How does a binder grip a surface where greasy side chains lie right beside charged ones? That was the problem posed by this site on SepF, a cell division protein from Fusobacteriaceae. A helix and its neighboring strands offered leucine, isoleucine and phenylalanine, which tend to shed water readily, among arginines and aspartates, which are costly to bury without a partner.

The target sequence was: MVADNNNVDIVFLKPSKFEDCVICAKYIKEDKIVNMNLSQLDDKDSRRVLDYVAGAIFITKADIVNVGNRIFCSVPVNKSFLNETDRESVRDYETEEEIIRG

The starting binder, a nanobody, was: EVQLVESGGGLVQPGGSLTLSCAASGFTVSDYFMAWYRQAPGKKRELVAGITTDGKKYYMDSVKGRFTISRDNAKNSVYLQMNSLRAEDTAVYYCATFLVIGSVTEIVWGQGTLVTVSS

Predicted structure:
Amino acid sequence: MVADNNNVDIVFLKPSKFEDCVICAKYIKEDKIVNMNLSQLDDKDSRRVLDYVAGAIFITKADIVNVGNRIFCSVPVNKSFLNETDRESVRDYETEEEIIRG
Amino acid sequence: EVQLVESGGGLVQPGGSLTLSCAASGFTVSDYFMAWYRQAPGKKRELVAGITTDGKKYYMDSVKGRFTISRDNAKNSVYLQMNSLRAEDTAVYYCATFLVIGSVTEIVWGQGTLVTVSS
Repeated sequence: MVADNNNVDIVFLKPSKFEDCVICAKYIKEDKIVNMNLSQLDDKDSRRVLDYVAGAIFITKADIVNVGNRIFCSVPVNKSFLNETDRESVRDYETEEEIIRG
Repeated sequence: EVQLVESGGGLVQPGGSLTLSCAASGFTVSDYFMAWYRQAPGKKRELVAGITTDGKKYYMDSVKGRFTISRDNAKNSVYLQMNSLRAEDTAVYYCATFLVIGSVTEIVWGQGTLVTVSS
């Protein structure tokens, strides 16, 4: 019995095959914080997973953040976050988000 | 290296049209989900439109029917046709992708192109 419940705020996923993208998209559509570790996928399947979950990201207006090598995190539109992984110097930190910086 | 370069922004009156271009180098645009974002002053960057590797197109609700994303694989470029422009569309527009090539993982952004919709 898989407990797919509303008591969980964040889901950590490590897809081992492209078809696991359905699970990633499911939790994004549920407005969970979804951390997707793509390290078990090759480049092609990683791109396919990201391509598939793009629809859920649009529907929910989620933010997507790169948080590590082959690791992307989807954050629901009504949640705030701070990404300290690419910080080169301290800036005004009220709203600095990784996906806003180029 | 990997680069995205936006162009086509400018000043336009309400109801007018612009076509934005995003030229990519260092990777093939047809292999990646490609997106347009925008950011108005003092606002959070927001996802405007996207195109998948198989050509499925997504739009935020406020631009549906007015904006069209497209891709030209021969020019390795992505476009955003913007029609019926409104003052609320004023923003810096960015082209972006989720790059995964070997050990390189990042969200790649262009430097942006400014669209101003004003009388």

Every structure and binding change here came from a computational model judging predicted interfaces, and none was measured. Numbering runs sequentially along each chain, without an antibody scheme.

At the start, the nanobody's CDR1 and CDR2 lay along the target helix, from Arg47 to Phe58, while CDR3 reached from that helix across to target Ile64 and Phe72. Each candidate was compared with the baseline, the best design up to that point.

The first candidate carried V100E in CDR3, and computed binding went down sharply. The valine had rested against target Ser46 and Phe72, whereas the glutamate variant could not be placed reliably. Putting a charge beside an aromatic ring probably cost too much in lost hydration.

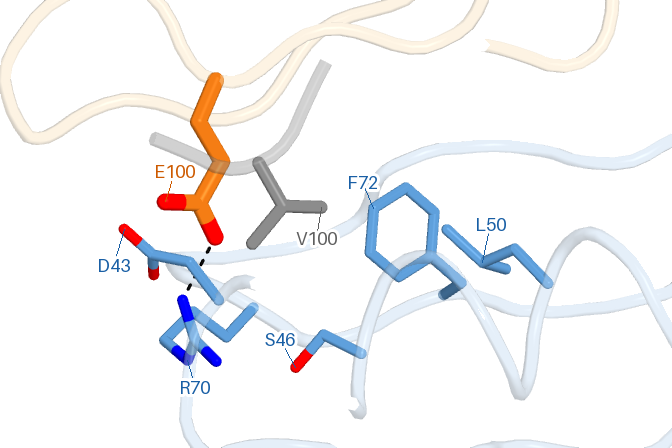
V100E is shown near target Ser46, Leu50 and Phe72, with the old side chain in gray, the new one in orange and target residues in blue. Each close-up shows one of several predicted models, with close polar atoms joined by dashes; some don't hold up in repeat predictions, and the text doesn't count them.

For D31Y/E106Y, in CDR1 and CDR3, the predicted effect was negative. Binder Asp31 had made a backbone hydrogen bond to target Arg47, which the tyrosine only grazed, and position 106 stayed at the fringe. The pose shifted, separating binder Phe98 from target Leu50 and breaking the hydrogen bond from binder Thr105 to target Asn69. Either substitution could have been responsible.

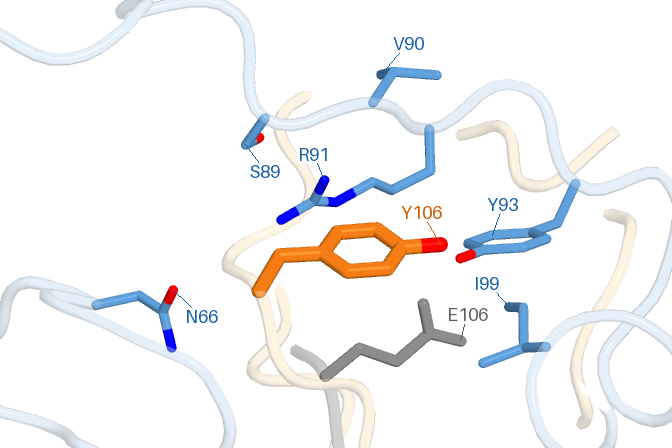
E106Y is shown with target residues including Asn66 and Ile99.

Y59F, in CDR2, left computed binding essentially unchanged. Both rings merely brushed target Phe58, so the hydroxyl apparently mattered little. The baseline kept its tyrosine.

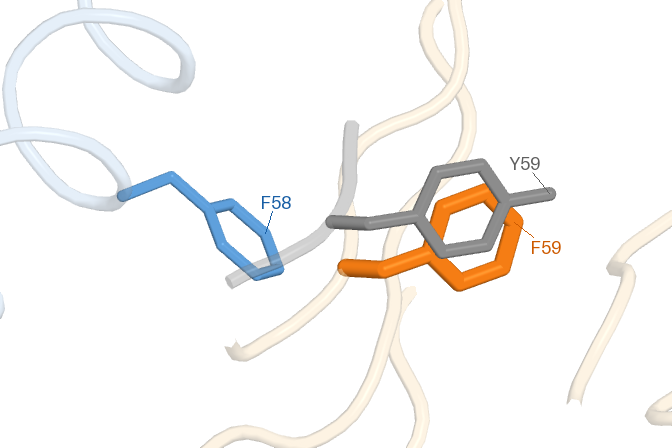
Y59F is shown beside target Phe58.

The calculation disfavored Y59T/I107H. Position 59 remained peripheral, but in CDR3, Ile107 had nestled against target Ile64, Val65 and Asn66, and histidine hardly reached that strand. Binder Thr105 gained a backbone hydrogen bond to target Asn66 while losing its bond to Asn69. Also gone were the salt bridge from framework Lys44 to target Asp63 and the contact of binder Phe98 with target Leu50. The polar histidine seemed the likelier cause, though it was not tested alone.

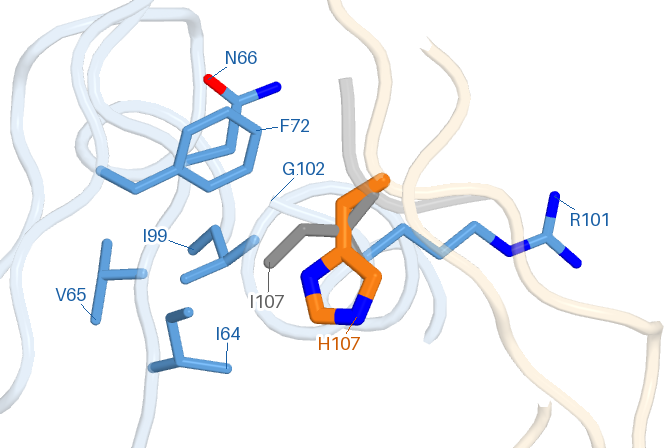
I107H is shown with target Ile64, Val65, Asn66 and Phe72.

With Y32F, in CDR1, computed binding went up. Either ring lay against target Arg47, so the differences appeared elsewhere: the backbone hydrogen bond to that arginine passed from binder Asp31 to binder Val100, and binder Phe33 lost its contact with target Phe58. Removing the hydroxyl may have let the loops settle more comfortably around the arginine. This candidate became the baseline.

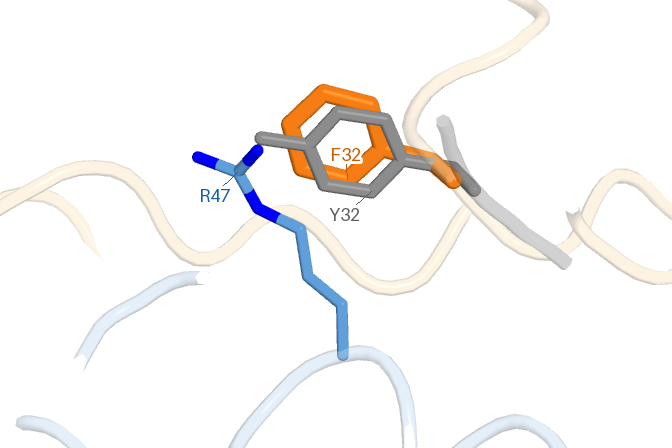
Y32F is shown beside target Arg47.

The predicted effect of T105S, in CDR3, was about neutral. Serine still lay against target Asn69 and Arg70 and still bonded to the Arg70 backbone. It gave up the hydrogen bond to Asn69, and both it and binder Phe98 lost contact with target Phe72. The hydroxyl's bond to the backbone may therefore have been the part that mattered. Threonine stayed.

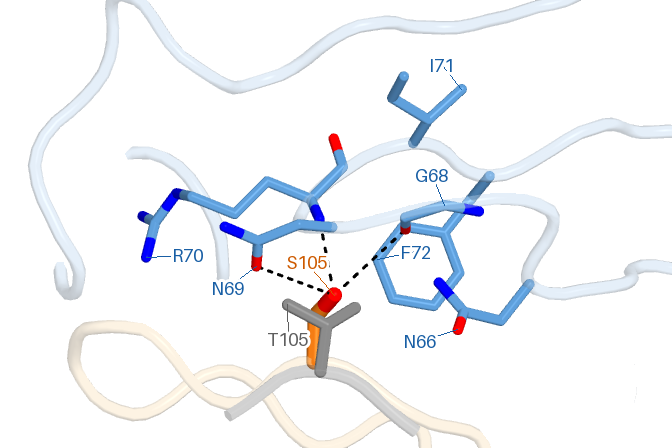
T105S is shown with target Asn69, Arg70 and Phe72.

F32I/I107H was strongly disfavored by the calculation. It removed both the ring against target Arg47 and the isoleucine that, in this baseline, met target Ile64, Val65, Asn66 and Phe72. No dependable pose emerged, and the loss could not be divided between the substitutions.

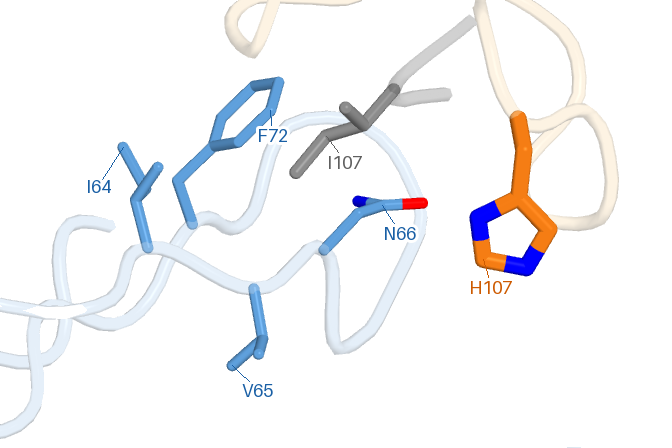
I107H is shown laid onto the earlier design's pose, near target Ile64, Val65, Asn66 and Phe72.

Computed binding also went far down with F33I, in CDR1. Phenylalanine had covered target Ala54, while isoleucine leaned toward Leu50 and Asp51 instead. Binder Phe98 then lost target Leu50 and Phe72, and binder Thr105 lost its hydrogen bond to target Asn69. Being hydrophobic was apparently not enough, as a branched chain in place of a flat ring seemed to disturb CDR3 as well.

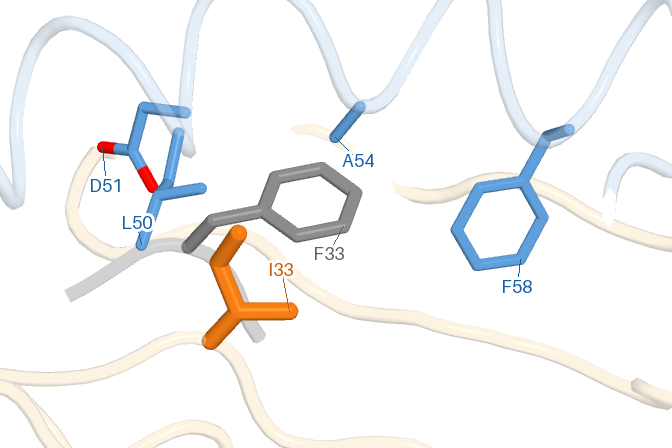
F33I is shown with target Leu50, Asp51, Ala54 and Phe58.

F98N, in CDR3, had a strongly negative predicted effect. The phenylalanine had spanned target Leu50, Ile64 and Phe72, where helix meets sheet, and with asparagine the model found no convincing arrangement. A small polar amide was presumably a poor cover for that greasy patch.

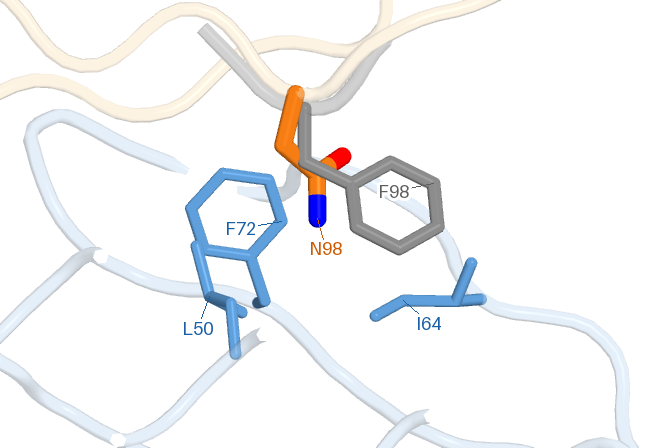
F98N is shown laid onto the earlier design's pose, among target Leu50, Ile64 and Phe72.

The candidate with T52K, in CDR2, sent computed binding down. Like threonine, lysine sat against target Asp51, but it formed no salt bridge. The close approach of binder Asp54 to that like-charged aspartate disappeared, and binder Val100 gained contact with target Ser46. Meanwhile, the backbone hydrogen bond to target Arg47 moved from Val100 back to binder Asp31. That reversal may have outweighed any electrostatic relief.

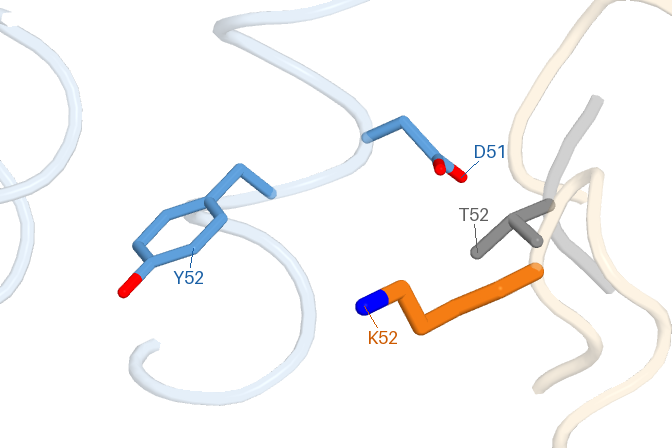
T52K is shown with target Asp51 and Tyr52.

E106F, in CDR3, was heavily disfavored by the calculation. The glutamate had only skimmed target Asn66, yet the variant had no trustworthy pose. The contacts did not explain so large a loss.

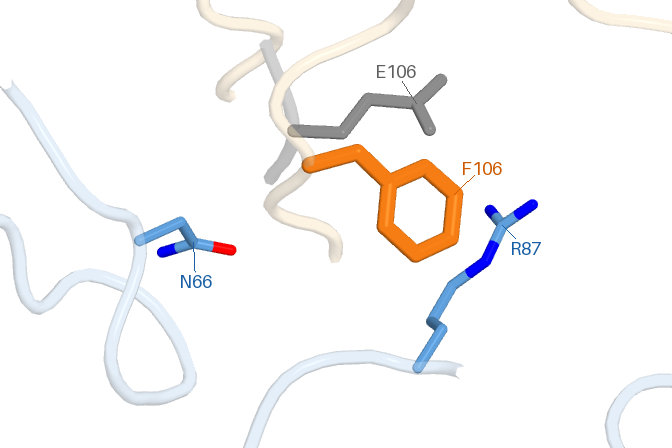
E106F is shown with target Asn66 and Arg87.

For I101N/S103D, both in CDR3, the predicted effect was positive. Ile101 had made only glancing contact with target Asp43 and Arg47, whereas asparagine formed a hydrogen bond to Arg47. Position 103 stayed at the edge of target Asn69. An amide suits such charged surroundings better than a hydrocarbon does, so the new bond was a plausible explanation, although neither substitution was isolated. Both entered the baseline alongside Y32F.

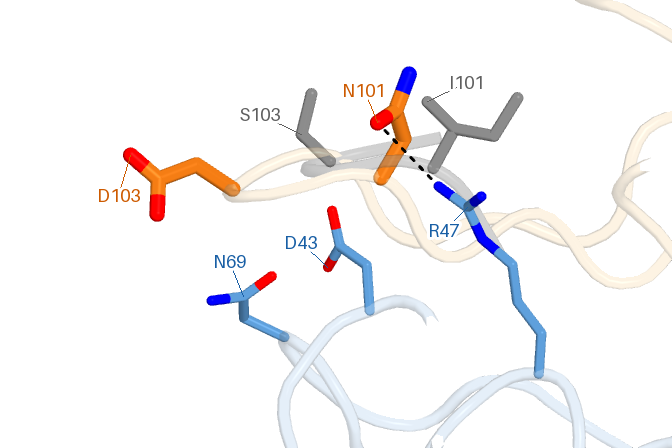
I101N/S103D is shown with target Asp43, Arg47 and Asn69.

F98E/N101E drove computed binding steeply down. The baseline had a ring against target Leu50, Ile64 and Phe72 and an amide bonded to target Arg47; with glutamates in their places, the binder's position became uncertain. Charge on the hydrophobic patch was a likely problem, consistent with F98N, but position 101 may have contributed.

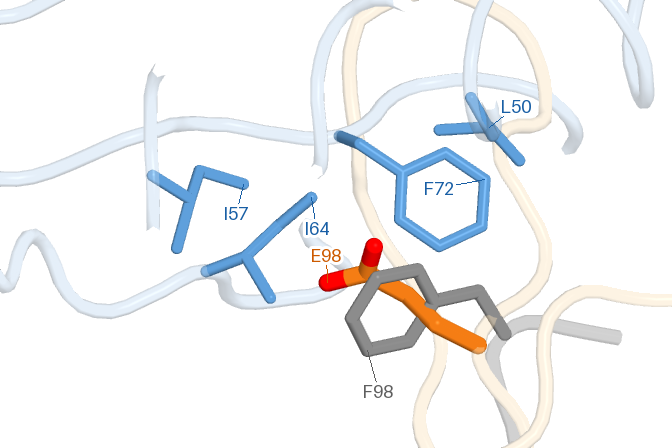
F98E is shown laid onto the earlier design's pose, near target Leu50, Ile57, Ile64 and Phe72.

A large negative effect was predicted for F32Y/I107L. The restored tyrosine formed a hydrogen bond to target Arg47, while binder Asn101 lost its own. Leucine scarcely reached target Ile64 and Asn66, giving up isoleucine's close fit against the strands. This suggested that the position of a side chain's branch mattered here, though the tyrosine could have shared the blame.

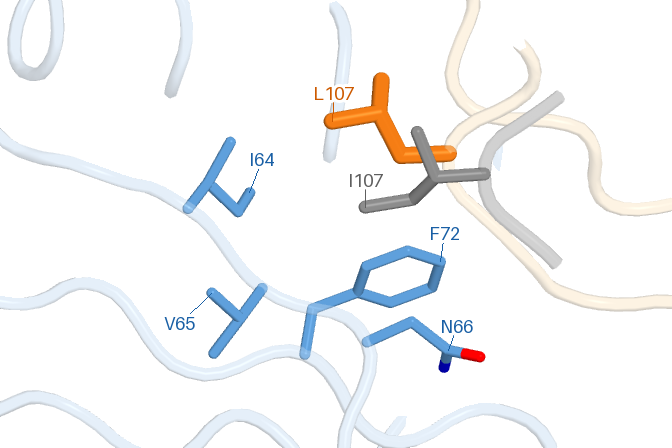
I107L is shown with target Ile64, Val65, Asn66 and Phe72.

With F32E, computed binding went down by a wide margin. Glutamate did form a salt bridge with target Arg47, binder Asp31 regained its backbone bond there, and binder Val100 met target Asp43. But CDR3 lost the bond from Asn101 to target Arg47, the contact of Phe98 with target Phe72, and the packing of Thr105 against target Asn69. Pairing the charges apparently did not repay the disruption around them.

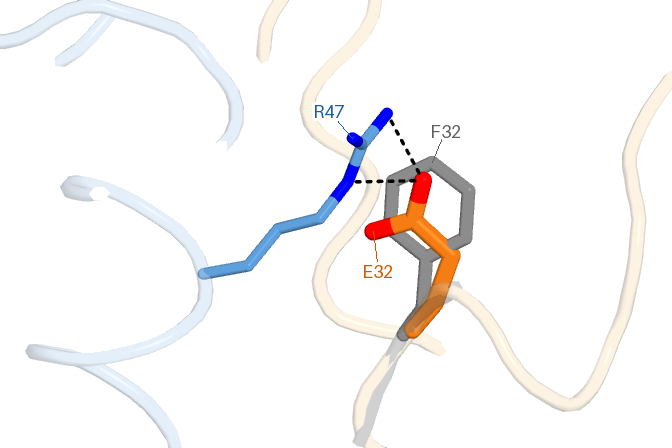
F32E is shown beside target Arg47.

The calculation favored F98W. Tryptophan kept the contacts with target Leu50 and Ile64, let go of Phe72, and extended to Ala54 and Ile57 on the helix. Binder Ile107 no longer pressed against target Asn66. The broader ring probably covered the hydrophobic patch more fully, which fitted the losses seen with polar residues here. F98W joined the baseline.

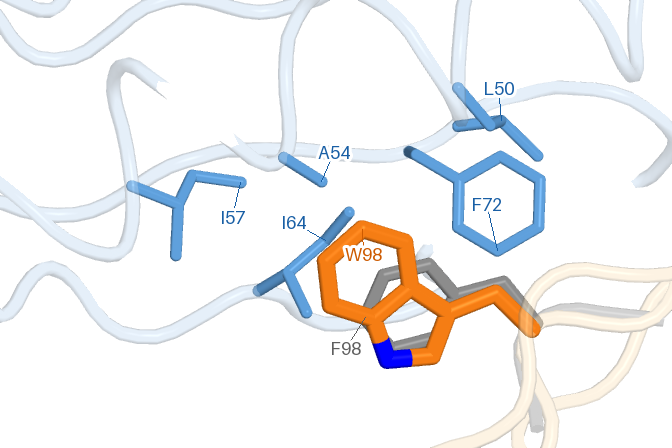
F98W is shown among target Leu50, Ala54, Ile57, Ile64 and Phe72.

G50Y, in CDR2, had a negative predicted effect. Where glycine had hardly met target Phe58, tyrosine lay against target Ala54 and Phe58 and bonded to the backbone of Gly55. Binder Met60 also reached target Phe58, and binder Ile107 regained target Asn66. However, the binder's own Tyr58 lost its hold on target Gly55 and Phe58, so the added ring seemed to displace a more useful one.

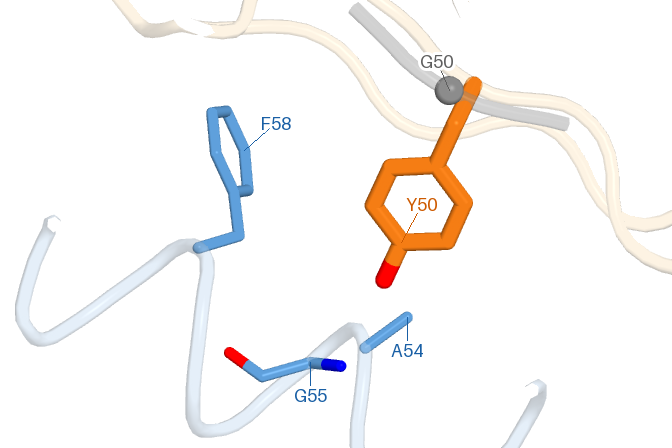
G50Y is shown with target Ala54, Gly55 and Phe58.

Computed binding went down for F32Y/Y58F. At binder position 58, phenylalanine kept the tyrosine's contacts with target Gly55 and Phe58. At position 32, tyrosine stayed against target Arg47 and added a hydrogen bond. These contacts offered no clear reason for the decline, although it agreed with the earlier preference for Phe32. The effect of Y58F alone remained unknown.

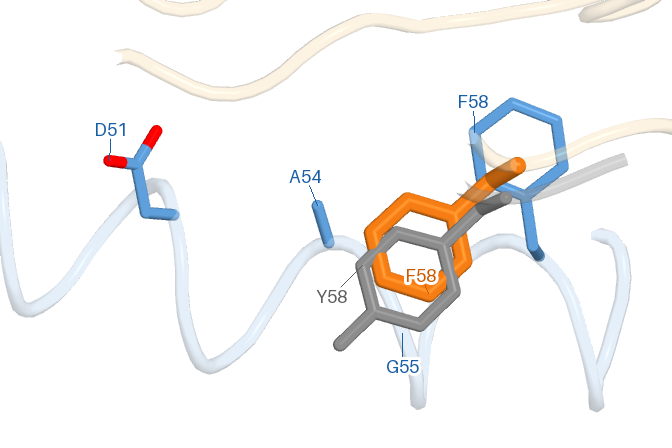
Y58F is shown with target Asp51, Ala54, Gly55 and Phe58.

The best design overall therefore carried Y32F/F98W/I101N/S103D. Its computed binding was far better than that of the starting nanobody, and its interface was predicted with confidence.

Its sequence was: EVQLVESGGGLVQPGGSLTLSCAASGFTVSDFFMAWYRQAPGKKRELVAGITTDGKKYYMDSVKGRFTISRDNAKNSVYLQMNSLRAEDTAVYYCATWLVNGDVTEIVWGQGTLVTVSS

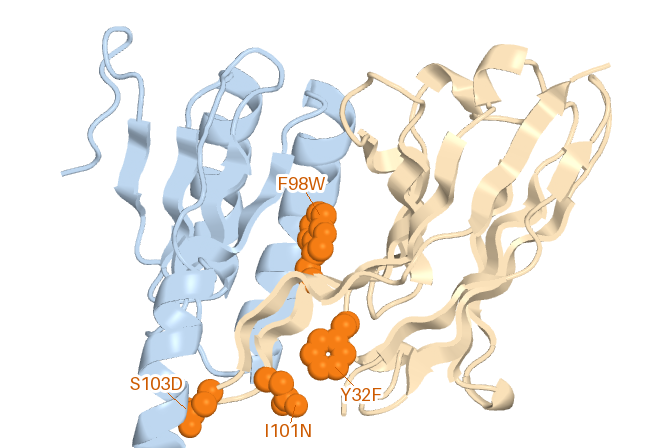
The whole final complex is shown with the target in pale blue, the binder in pale orange and the side chains of Y32F/F98W/I101N/S103D as orange spheres.

So what did this target want from a binder? On the hydrophobic patch formed by target Leu50, Ala54, Ile57 and Ile64, the predictions favored a large aromatic at binder position 98, with tryptophan the best of those tried. They favored keeping the binder's flat Phe33 over target Ala54 and Val100 beside target Ser46. Judging from paired substitutions, they also favored binder Ile107 against the strands. Around target Arg47, the preferred binder residues were Phe32 and a hydrogen-bonding Asn101, the latter introduced together with Asp103.

The favored design also retained binder Tyr58 and Leu47 against target Phe58, along with polar links from binder Thr53 to target Asp51, binder Lys44 to target Asp63, and the binder Gly102 backbone to target Asp43 and Arg70. None of these was probed alone. At binder position 105, threonine and serine served about equally.

The predictions argued against small polar or charged residues on the greasy patch, glutamate at binder positions 32 or 100, lysine at 52, a bulky ring at 50, and aromatics in place of Glu106. An opposite charge or an extra contact was no guarantee of improvement: the calculation favored side chains that suited their own patch while leaving their neighbors largely in place.